A binder for this site must cover small patches of nonpolar surface while satisfying the carboxylates, amides and hydroxyls around them, since a polar group taken out of water needs a new partner. The target is a SAM domain-containing protein from Strongyloidea.

Target sequence: MSQLVEPMLSFLANLDLLVWSNERVQRWVEEIGLGAYASNLTDSGVHGALIAQDDTFDSQAFALSLQMSPQDQHGRQVLEKHFAVLVSEYRTPAQLRHPVMVPPSTN

Starting 90-residue minibinder: SEEERRKDELKEEIMSLFKEIQALLSQLTDRRTRRRFRRRQMRLVKRSARAESVEELEGSVEAAEDMIADLEEAVAEAAAEEAAEEGEAN

Computed backbone of the complex, before any changes:
Amino acid sequence: MSQLVEPMLSFLANLDLLVWSNERVQRWVEEIGLGAYASNLTDSGVHGALIAQDDTFDSQAFALSLQMSPQDQHGRQVLEKHFAVLVSEYRTPAQLRHPVMVPPSTN
Amino acid sequence: SEEERRKDELKEEIMSLFKEIQALLSQLTDRRTRRRFRRRQMRLVKRSARAESVEELEGSVEAAEDMIADLEEAVAEAAAEEAAEEGEAN
């Protein structure tokens, strides 16, 4: 049960990514410790579908959307690490086409 | 180095231009128009994030400036449309 609870909660959180609004993304930015930048996403076009589906939207693009100075290397490293975790469970790289990945949403 | 300093300057300029783009986007009331510009901004953000050379970064600055000009026009059109809608009683 404990083994299923932790992976299931992470899995369900990533299932929700596709439907995250811009405001939900702002909350995630706060959750990872970058709250000073979160409101800069307002009207930026960053939402969960972008993060989940667009593999050309990387952490550097995200940092630009957050208006994060290139000189804030610590903030960019924090973002990069958390972004990699967030997308690794949702964006399947081409070489990782798992034939039996449980679909995140089915009827 | 001098090239790295120039790249940093261009990245700061790009960030400043994106702030202006977001401010103009917030002035648009039509959701379809705003969505179209958000898509364009996002393509530009991704292009700018991958830019490595001074030439590529300068191209991103130009594209952002072009987008600002188009946004200023769209904001002006939206303001005119809102005034017309207030005067039009269907």
């Amino acid at each position: 049960m404990s083994q299923l609870v932790e992976p299931m909660l992470s899995f369900l959180a990533n299932l929700d990514l596709l439907v995250w609004s811009n405001e939900r993304v702002q909350r995630w930015v706060e959750e990872i410790g970058l709250g000073a930048y979160a409101s800069n996403l307002t009207d930026s076009g960053v939402h969960g579908a972008l993060i989940a589906q667009d593999d050309t939207f990387d952490s550097q693009a995200f940092a630009l959307s957050l208006q994060m100075s290139p000189q804030d290397q610590h903030g960019r490293q924090v973002l990069e690490k958390h972004f990699a975790v967030l997308v690794s469970e949702y964006r399947t790289p081409a070489q990782l086409r798992h034939p039996v990945m449980v679909p995140p949403s089915t009827n | 180095s001098e090239e790295e300093r120039r790249k940093d300057e261009l990245k700061e300029e790009i960030m400043s231009l994106f702030k202006e783009i977001q401010a103009l986007l917030s002035q648009l009331t039509d959701r379809r128009t705003r969505r179209r510009f958000r898509r364009r901004q996002m393509r530009l953000v991704k292009r700018s994030a991958r830019a490595e050379s001074v030439e590529e970064l300068e191209g991103s600055v130009e594209a952002a400036e072009d987008m600002i000009a188009d946004l200023e026009e769209a904001v002006a059109e939206a303001a005119a449309e809102e005034a017309a809608e207030e005067g039009e009683a269907n």

All structures and outcomes here are computed predictions, not measurements.

Two binder helices meet the target. On helix 1, Glu12, Met15 and Lys19 lie along the target's Gln67 to Pro70 loop, Phe18 covers target Leu64, and Gln22 reaches target Asn40. On helix 2, Arg34 and Arg38 face target Asp43, while Met42, Val45, Lys46, Ala49 and Arg50 meet target residues between Leu50 and Ala61. Each mutant is built from the best design so far, called the template, and its edits are kept only if it improves on that design.

Evaluating Q22V suggests poorer binding to the target. The binder's Gln22 hydrogen bonds to the backbone of target Asn40 and to target Gln67. Valine is shorter and its side chain can form neither bond, which may be why the mutant has no reliably predicted placement on the target.

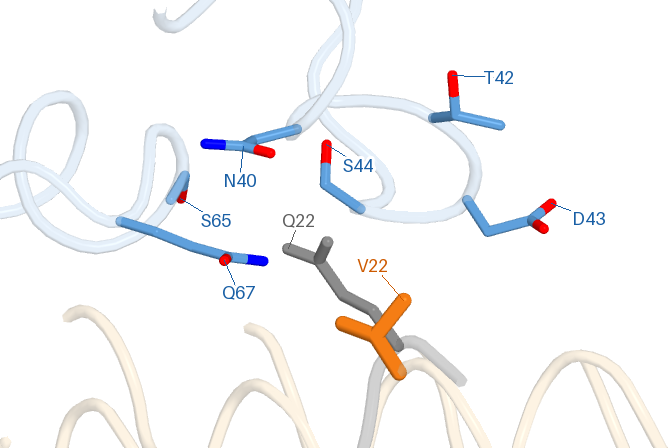
Q22V near target Asn40, Ser44 and Gln67, with the old side chain gray, the new one orange and target residues blue. Here and below, any dashes link polar atoms that lie close in one sampled model; the text goes by what most predictions agree on, which may be fewer bonds.

In the K46H variant, predicted recognition of the target is poorer than in the template. The binder's Lys46 forms a salt bridge with target Asp54, hydrogen bonds to target Thr56 and lies against target Phe57. With histidine, the binding geometry becomes uncertain. A shorter, mostly neutral side chain probably cannot replace the charged amine.

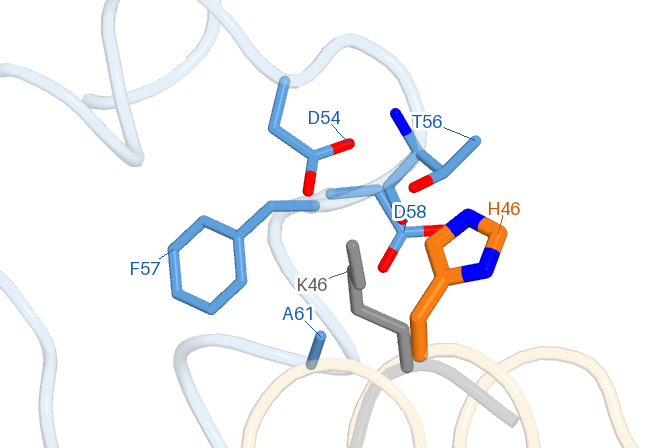
K46H laid onto the template's pose, beside target Asp54, Thr56 and Phe57.

Relative to the template, R34F makes the modelled interaction weaker. The binder's Arg34 pairs with the carboxylate of target Asp43, whereas the mutant settles into no dependable pose. A phenyl ring offers that carboxylate neither positive charge nor a good hydrogen bond donor, a likely reason for the loss.

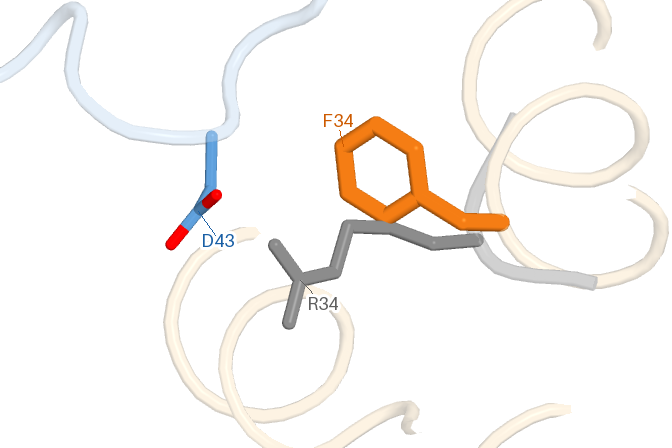
R34F laid onto the template's pose, beside target Asp43.

The prediction for Q41M is poorer binding. Gln41, on binder helix 2, only grazes target Asp43 and Ser44, yet methionine here leaves the complex without a convincing arrangement. Such slight contacts do not explain the result.

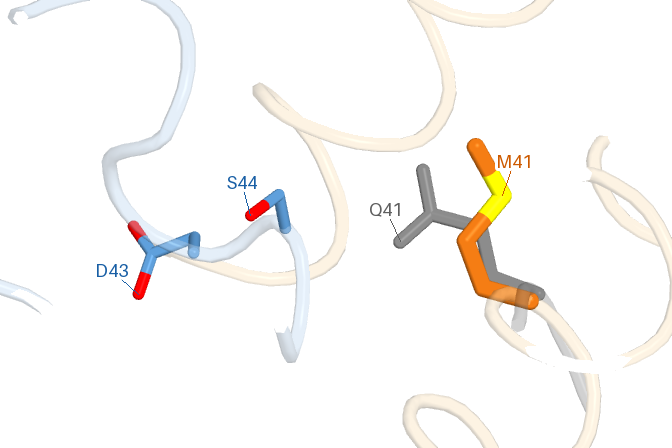
Q41M near target Asp43 and Ser44.

In the K46L mutant, recognition is expected to be poorer than in the template. Leucine retains the hydrocarbon character of the lysine stem but lacks the amine that serves target Asp54 and Thr56, and the binder can no longer be placed with confidence. Nonpolar bulk alone appears insufficient here.

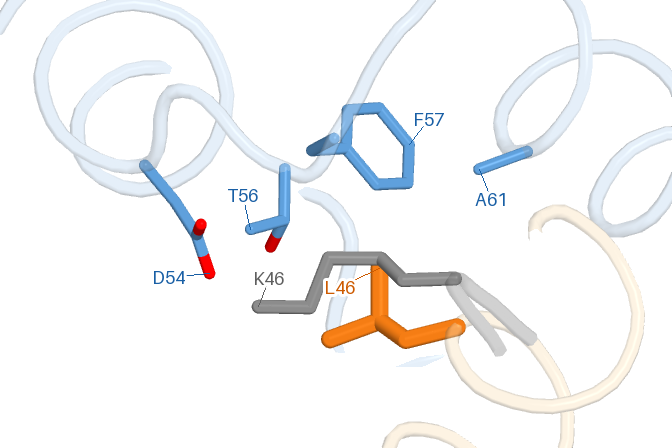
K46L near target Asp54, Thr56 and Phe57.

Compared with the template, E12A and K46R together weaken the predicted interaction. Alanine removes the binder carboxylate that hydrogen bonds to target Ser69, while arginine replaces the amine paired with target Asp54 by a broader guanidinium group. No trustworthy pose emerges, and this mutant cannot separate the two effects.

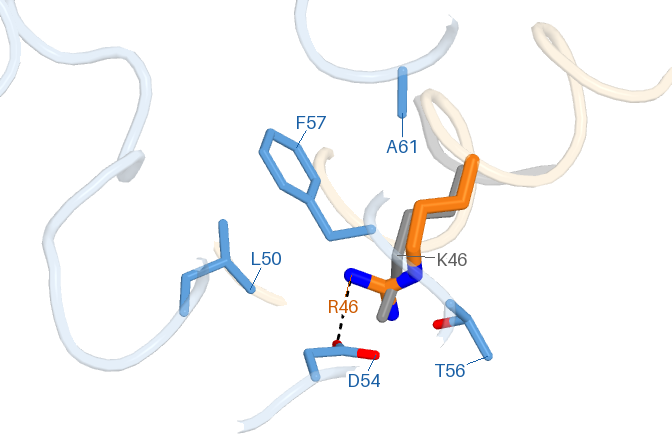
The K46R edit of the double mutant, near target Asp54, Thr56 and Phe57.

Modelling E12I with I14V suggests essentially unchanged binding, so the template stays. The binder's Ile12 still rests against target Pro70 but gives up the hydrogen bond to target Ser69. Binder Ile14 only brushes target Leu64, and valine there makes no consistent contact. Unless the edits offset each other, the lost hydrogen bond seems to be worth little.

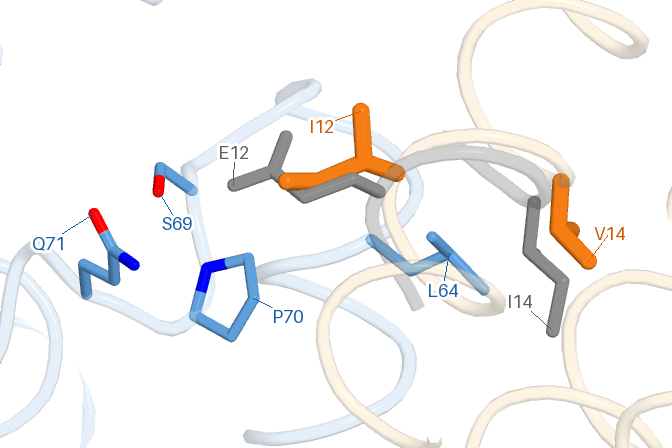
E12I and I14V near target Leu64, Ser69 and Pro70.

In the mutant combining M15I and Q22K, predicted recognition is greatly improved, and it becomes the template. The binder's Ile15 keeps methionine's contacts with target Gln67 and Ser69 but not with target Met68. Binder Lys22 trades glutamine's hydrogen bonds for packing against target Asn40 and Thr42, and binder Glu12 loses its contact with target Pro70.

These contacts do not readily explain so large a gain. Isoleucine has less flexibility to lose on binding than methionine, and lysine may suit the acidic neighborhood of target Asp43, but neither edit can be credited alone.

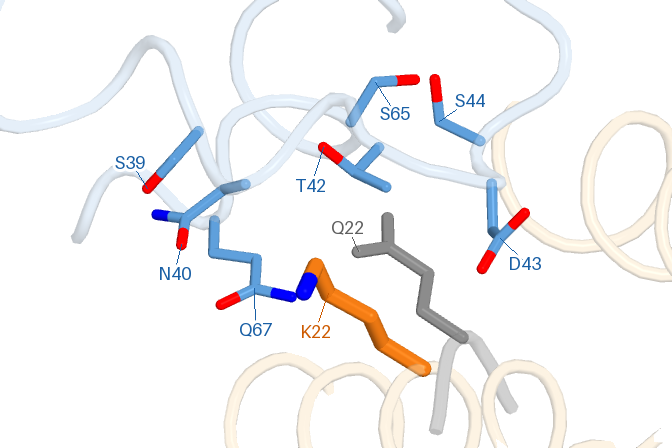
The Q22K edit of the double mutant, near target Asn40, Thr42, Asp43 and Gln67.

Relative to the new template, K46R makes the computed interaction far weaker. Lysine's contacts with target Asp54, Thr56 and Phe57 give way to a complex of uncertain geometry. Because arginine keeps the positive charge, the site appears to select for the size and shape of lysine as well.

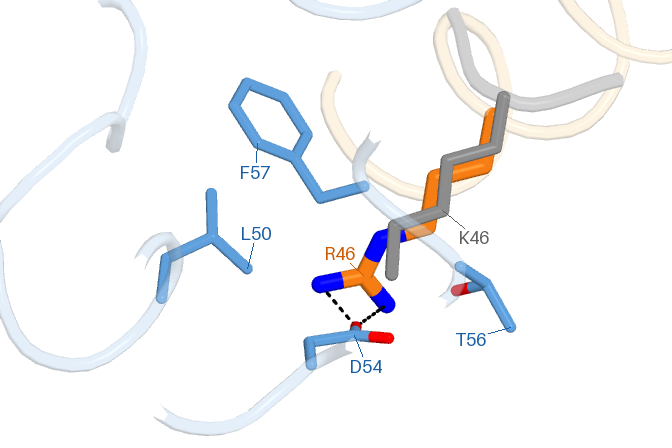
K46R near target Leu50, Asp54, Thr56 and Phe57.

Evaluating E12N predicts better binding, and the edit is carried forward. The binder's Glu12 hydrogen bonds to target Ser69, whereas Asn12 only skims target Ser69, Pro70 and Gln71. Binder Lys46 also loses its packing against target Phe57. The contacts do not account for the gain, although a neutral amide may cost less to draw out of water than a carboxylate.

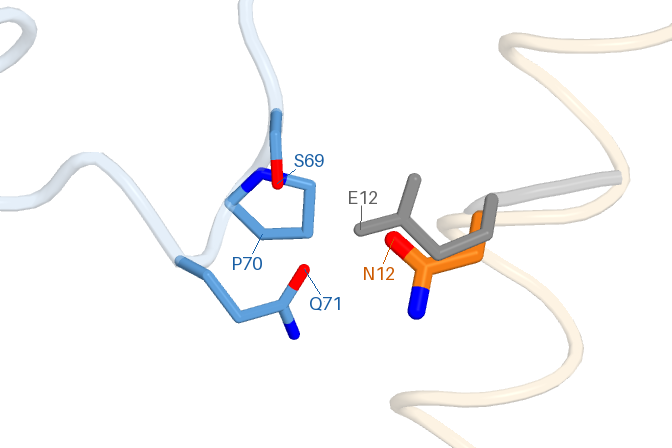
E12N near target Ser69, Pro70 and Gln71.

In the S48L variant, modelled recognition is far poorer than in the template. Ser48, on binder helix 2, scarcely reaches target Leu64. Leucine packs against that residue, but the binder's Phe18 ceases to do so. The larger side chain may crowd the space where both helices meet the target, so a new hydrophobic contact need not be a net gain.

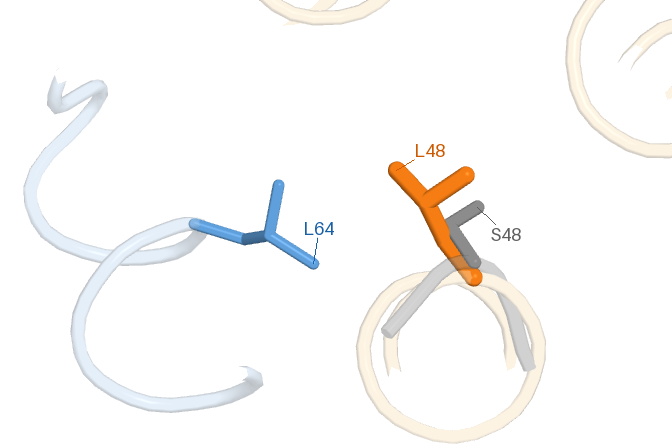
S48L beside target Leu64.

Against the template, V45I makes the predicted interaction weaker. The binder's Val45 sits on target Ala61. Isoleucine keeps that contact and extends to target Leu64 and Ser65, while binder Ile15 also comes against that leucine. Valine probably fills the available space already, so an extra carbon may strain the fit.

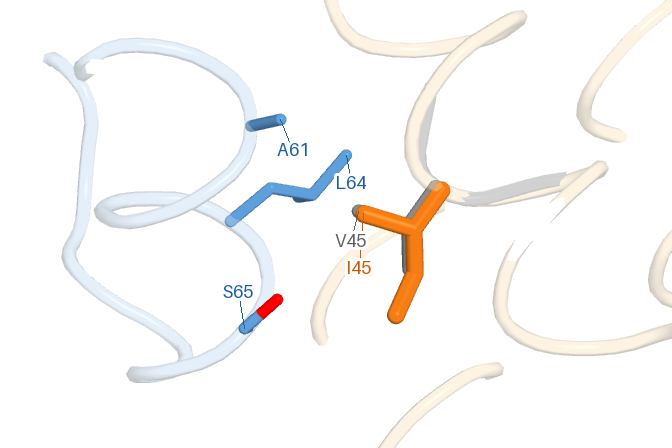
V45I near target Ala61, Leu64 and Ser65.

Modelling K11L suggests better binding, and this mutant becomes the template. Both side chains at this helix 1 position lie against target Pro70, but leucine offers the nonpolar ring an uncharged surface. The neighboring binder residues appear to settle with it: Asp8 gains contact with the same proline, Asn12 a hydrogen bond to target Ser69, and Ile15 contact with target Leu64. Binder Phe18 leaves that leucine, so this loss alone is unlikely to explain the S48L result.

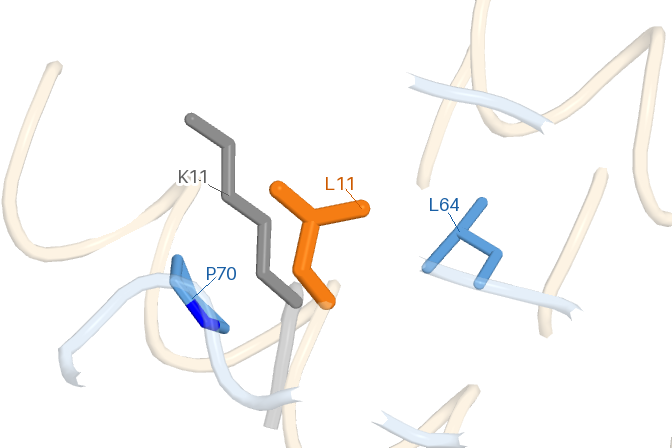
K11L near target Leu64 and Pro70.

In the A49I mutant, recognition is predicted to be far poorer than in the template. Alanine and isoleucine both touch target Gln60 and Ala61, and the binder's Phe18 and Val45 even gain contact with target Leu64. The contacts show no clear cause, but a bulky, branched side chain may keep helix 2 from seating as well as a methyl group allows.

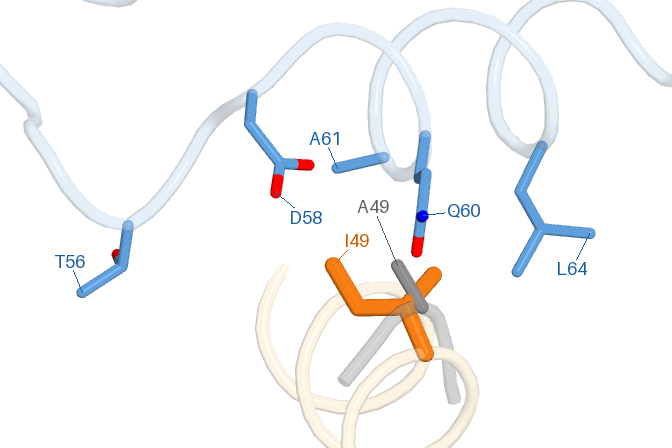
A49I near target Gln60, Ala61 and Leu64.

Relative to the template, R34L with M42F makes the expected interaction far weaker. The binder's Arg34 pairs with target Asp43 and its Met42 lies on target Leu50 and Phe57, but the mutant has no well-defined placement. The missing salt bridge, a rigid ring in place of flexible methionine, or both could be responsible.

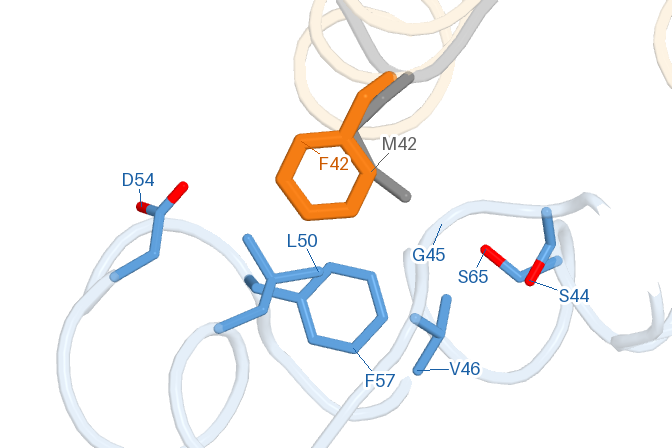
The M42F edit of the double mutant, near target Val46, Leu50 and Phe57.

The prediction for R34E is poorer binding. The salt bridge to target Asp43 is replaced by two negative charges close together, and the binder's Arg38 loses contact with target Gly45. Repulsion probably contributes, but the loss of the positive partner is what all the replacements of binder Arg34 share.

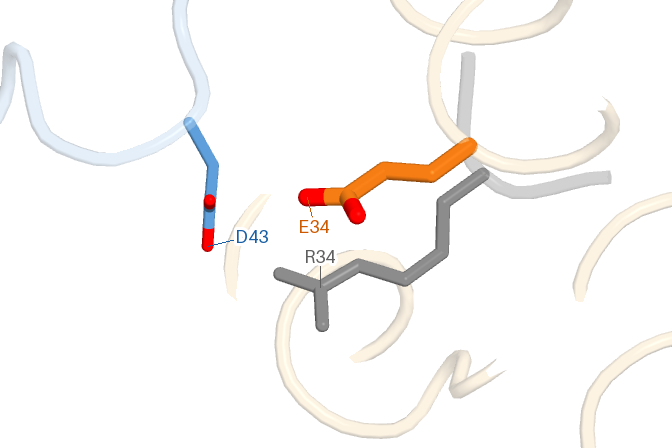
R34E beside target Asp43.

In the mutant combining N12E and K22Q, computed recognition is about equal to that of the template, which is retained. The binder's Glu12 keeps contact with target Ser69 and Pro70 but lacks asparagine's hydrogen bond to target Gln71. Binder Gln22 replaces lysine's packing with hydrogen bonds to the backbone of target Asn40 and Thr42 and to target Gln67. Restoring both starting residues at so little cost hints that the binder's Leu11 and Ile15 matter more, although the two reversions could offset each other.

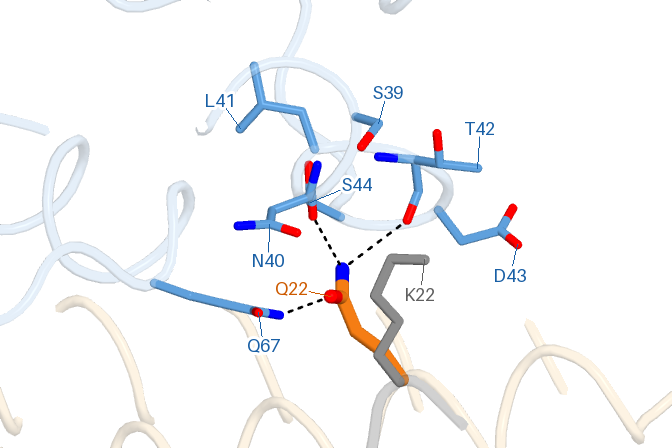
The K22Q edit of the double mutant, near target Asn40, Thr42 and Gln67.

The best design overall carries K11L, E12N, M15I and Q22K. It is predicted to bind far better than the starting design, and its interface is modelled with confidence.

Final sequence: SEEERRKDELLNEIISLFKEIKALLSQLTDRRTRRRFRRRQMRLVKRSARAESVEELEGSVEAAEDMIADLEEAVAEAAAEEAAEEGEAN

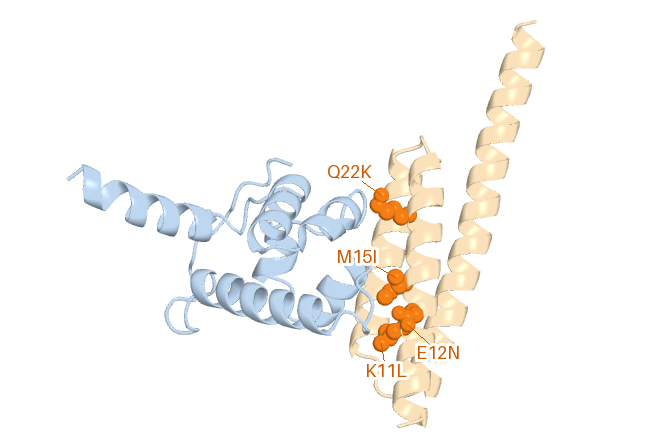
The final complex, with the target pale blue, the binder pale orange and side chains that differ from the start as orange spheres.

On binder helix 1, the predictions favor branched nonpolar side chains: Leu11 against target Pro70, and Ile15, introduced only together with Lys22, against target Leu64 and Gln67. Binder position 12 is fairly tolerant, with asparagine favored over glutamate when compared alone. Binder position 22 suits a long side chain with a polar tip, lysine or glutamine, beside target Asn40 and Thr42, while valine fares worse.

On binder helix 2, they favor keeping Arg34 and Arg38 at target Asp43, and specifically Lys46 at target Asp54. The binder's Met42 covers target Leu50 and Phe57, though its contribution is never isolated, and the small Val45, Ser48 and Ala49 suit the target helix running from Gln60 to Ser65. The edits to avoid are those that disturb these salt bridges or add bulk at the three small positions, even when the larger side chain touches more of the target.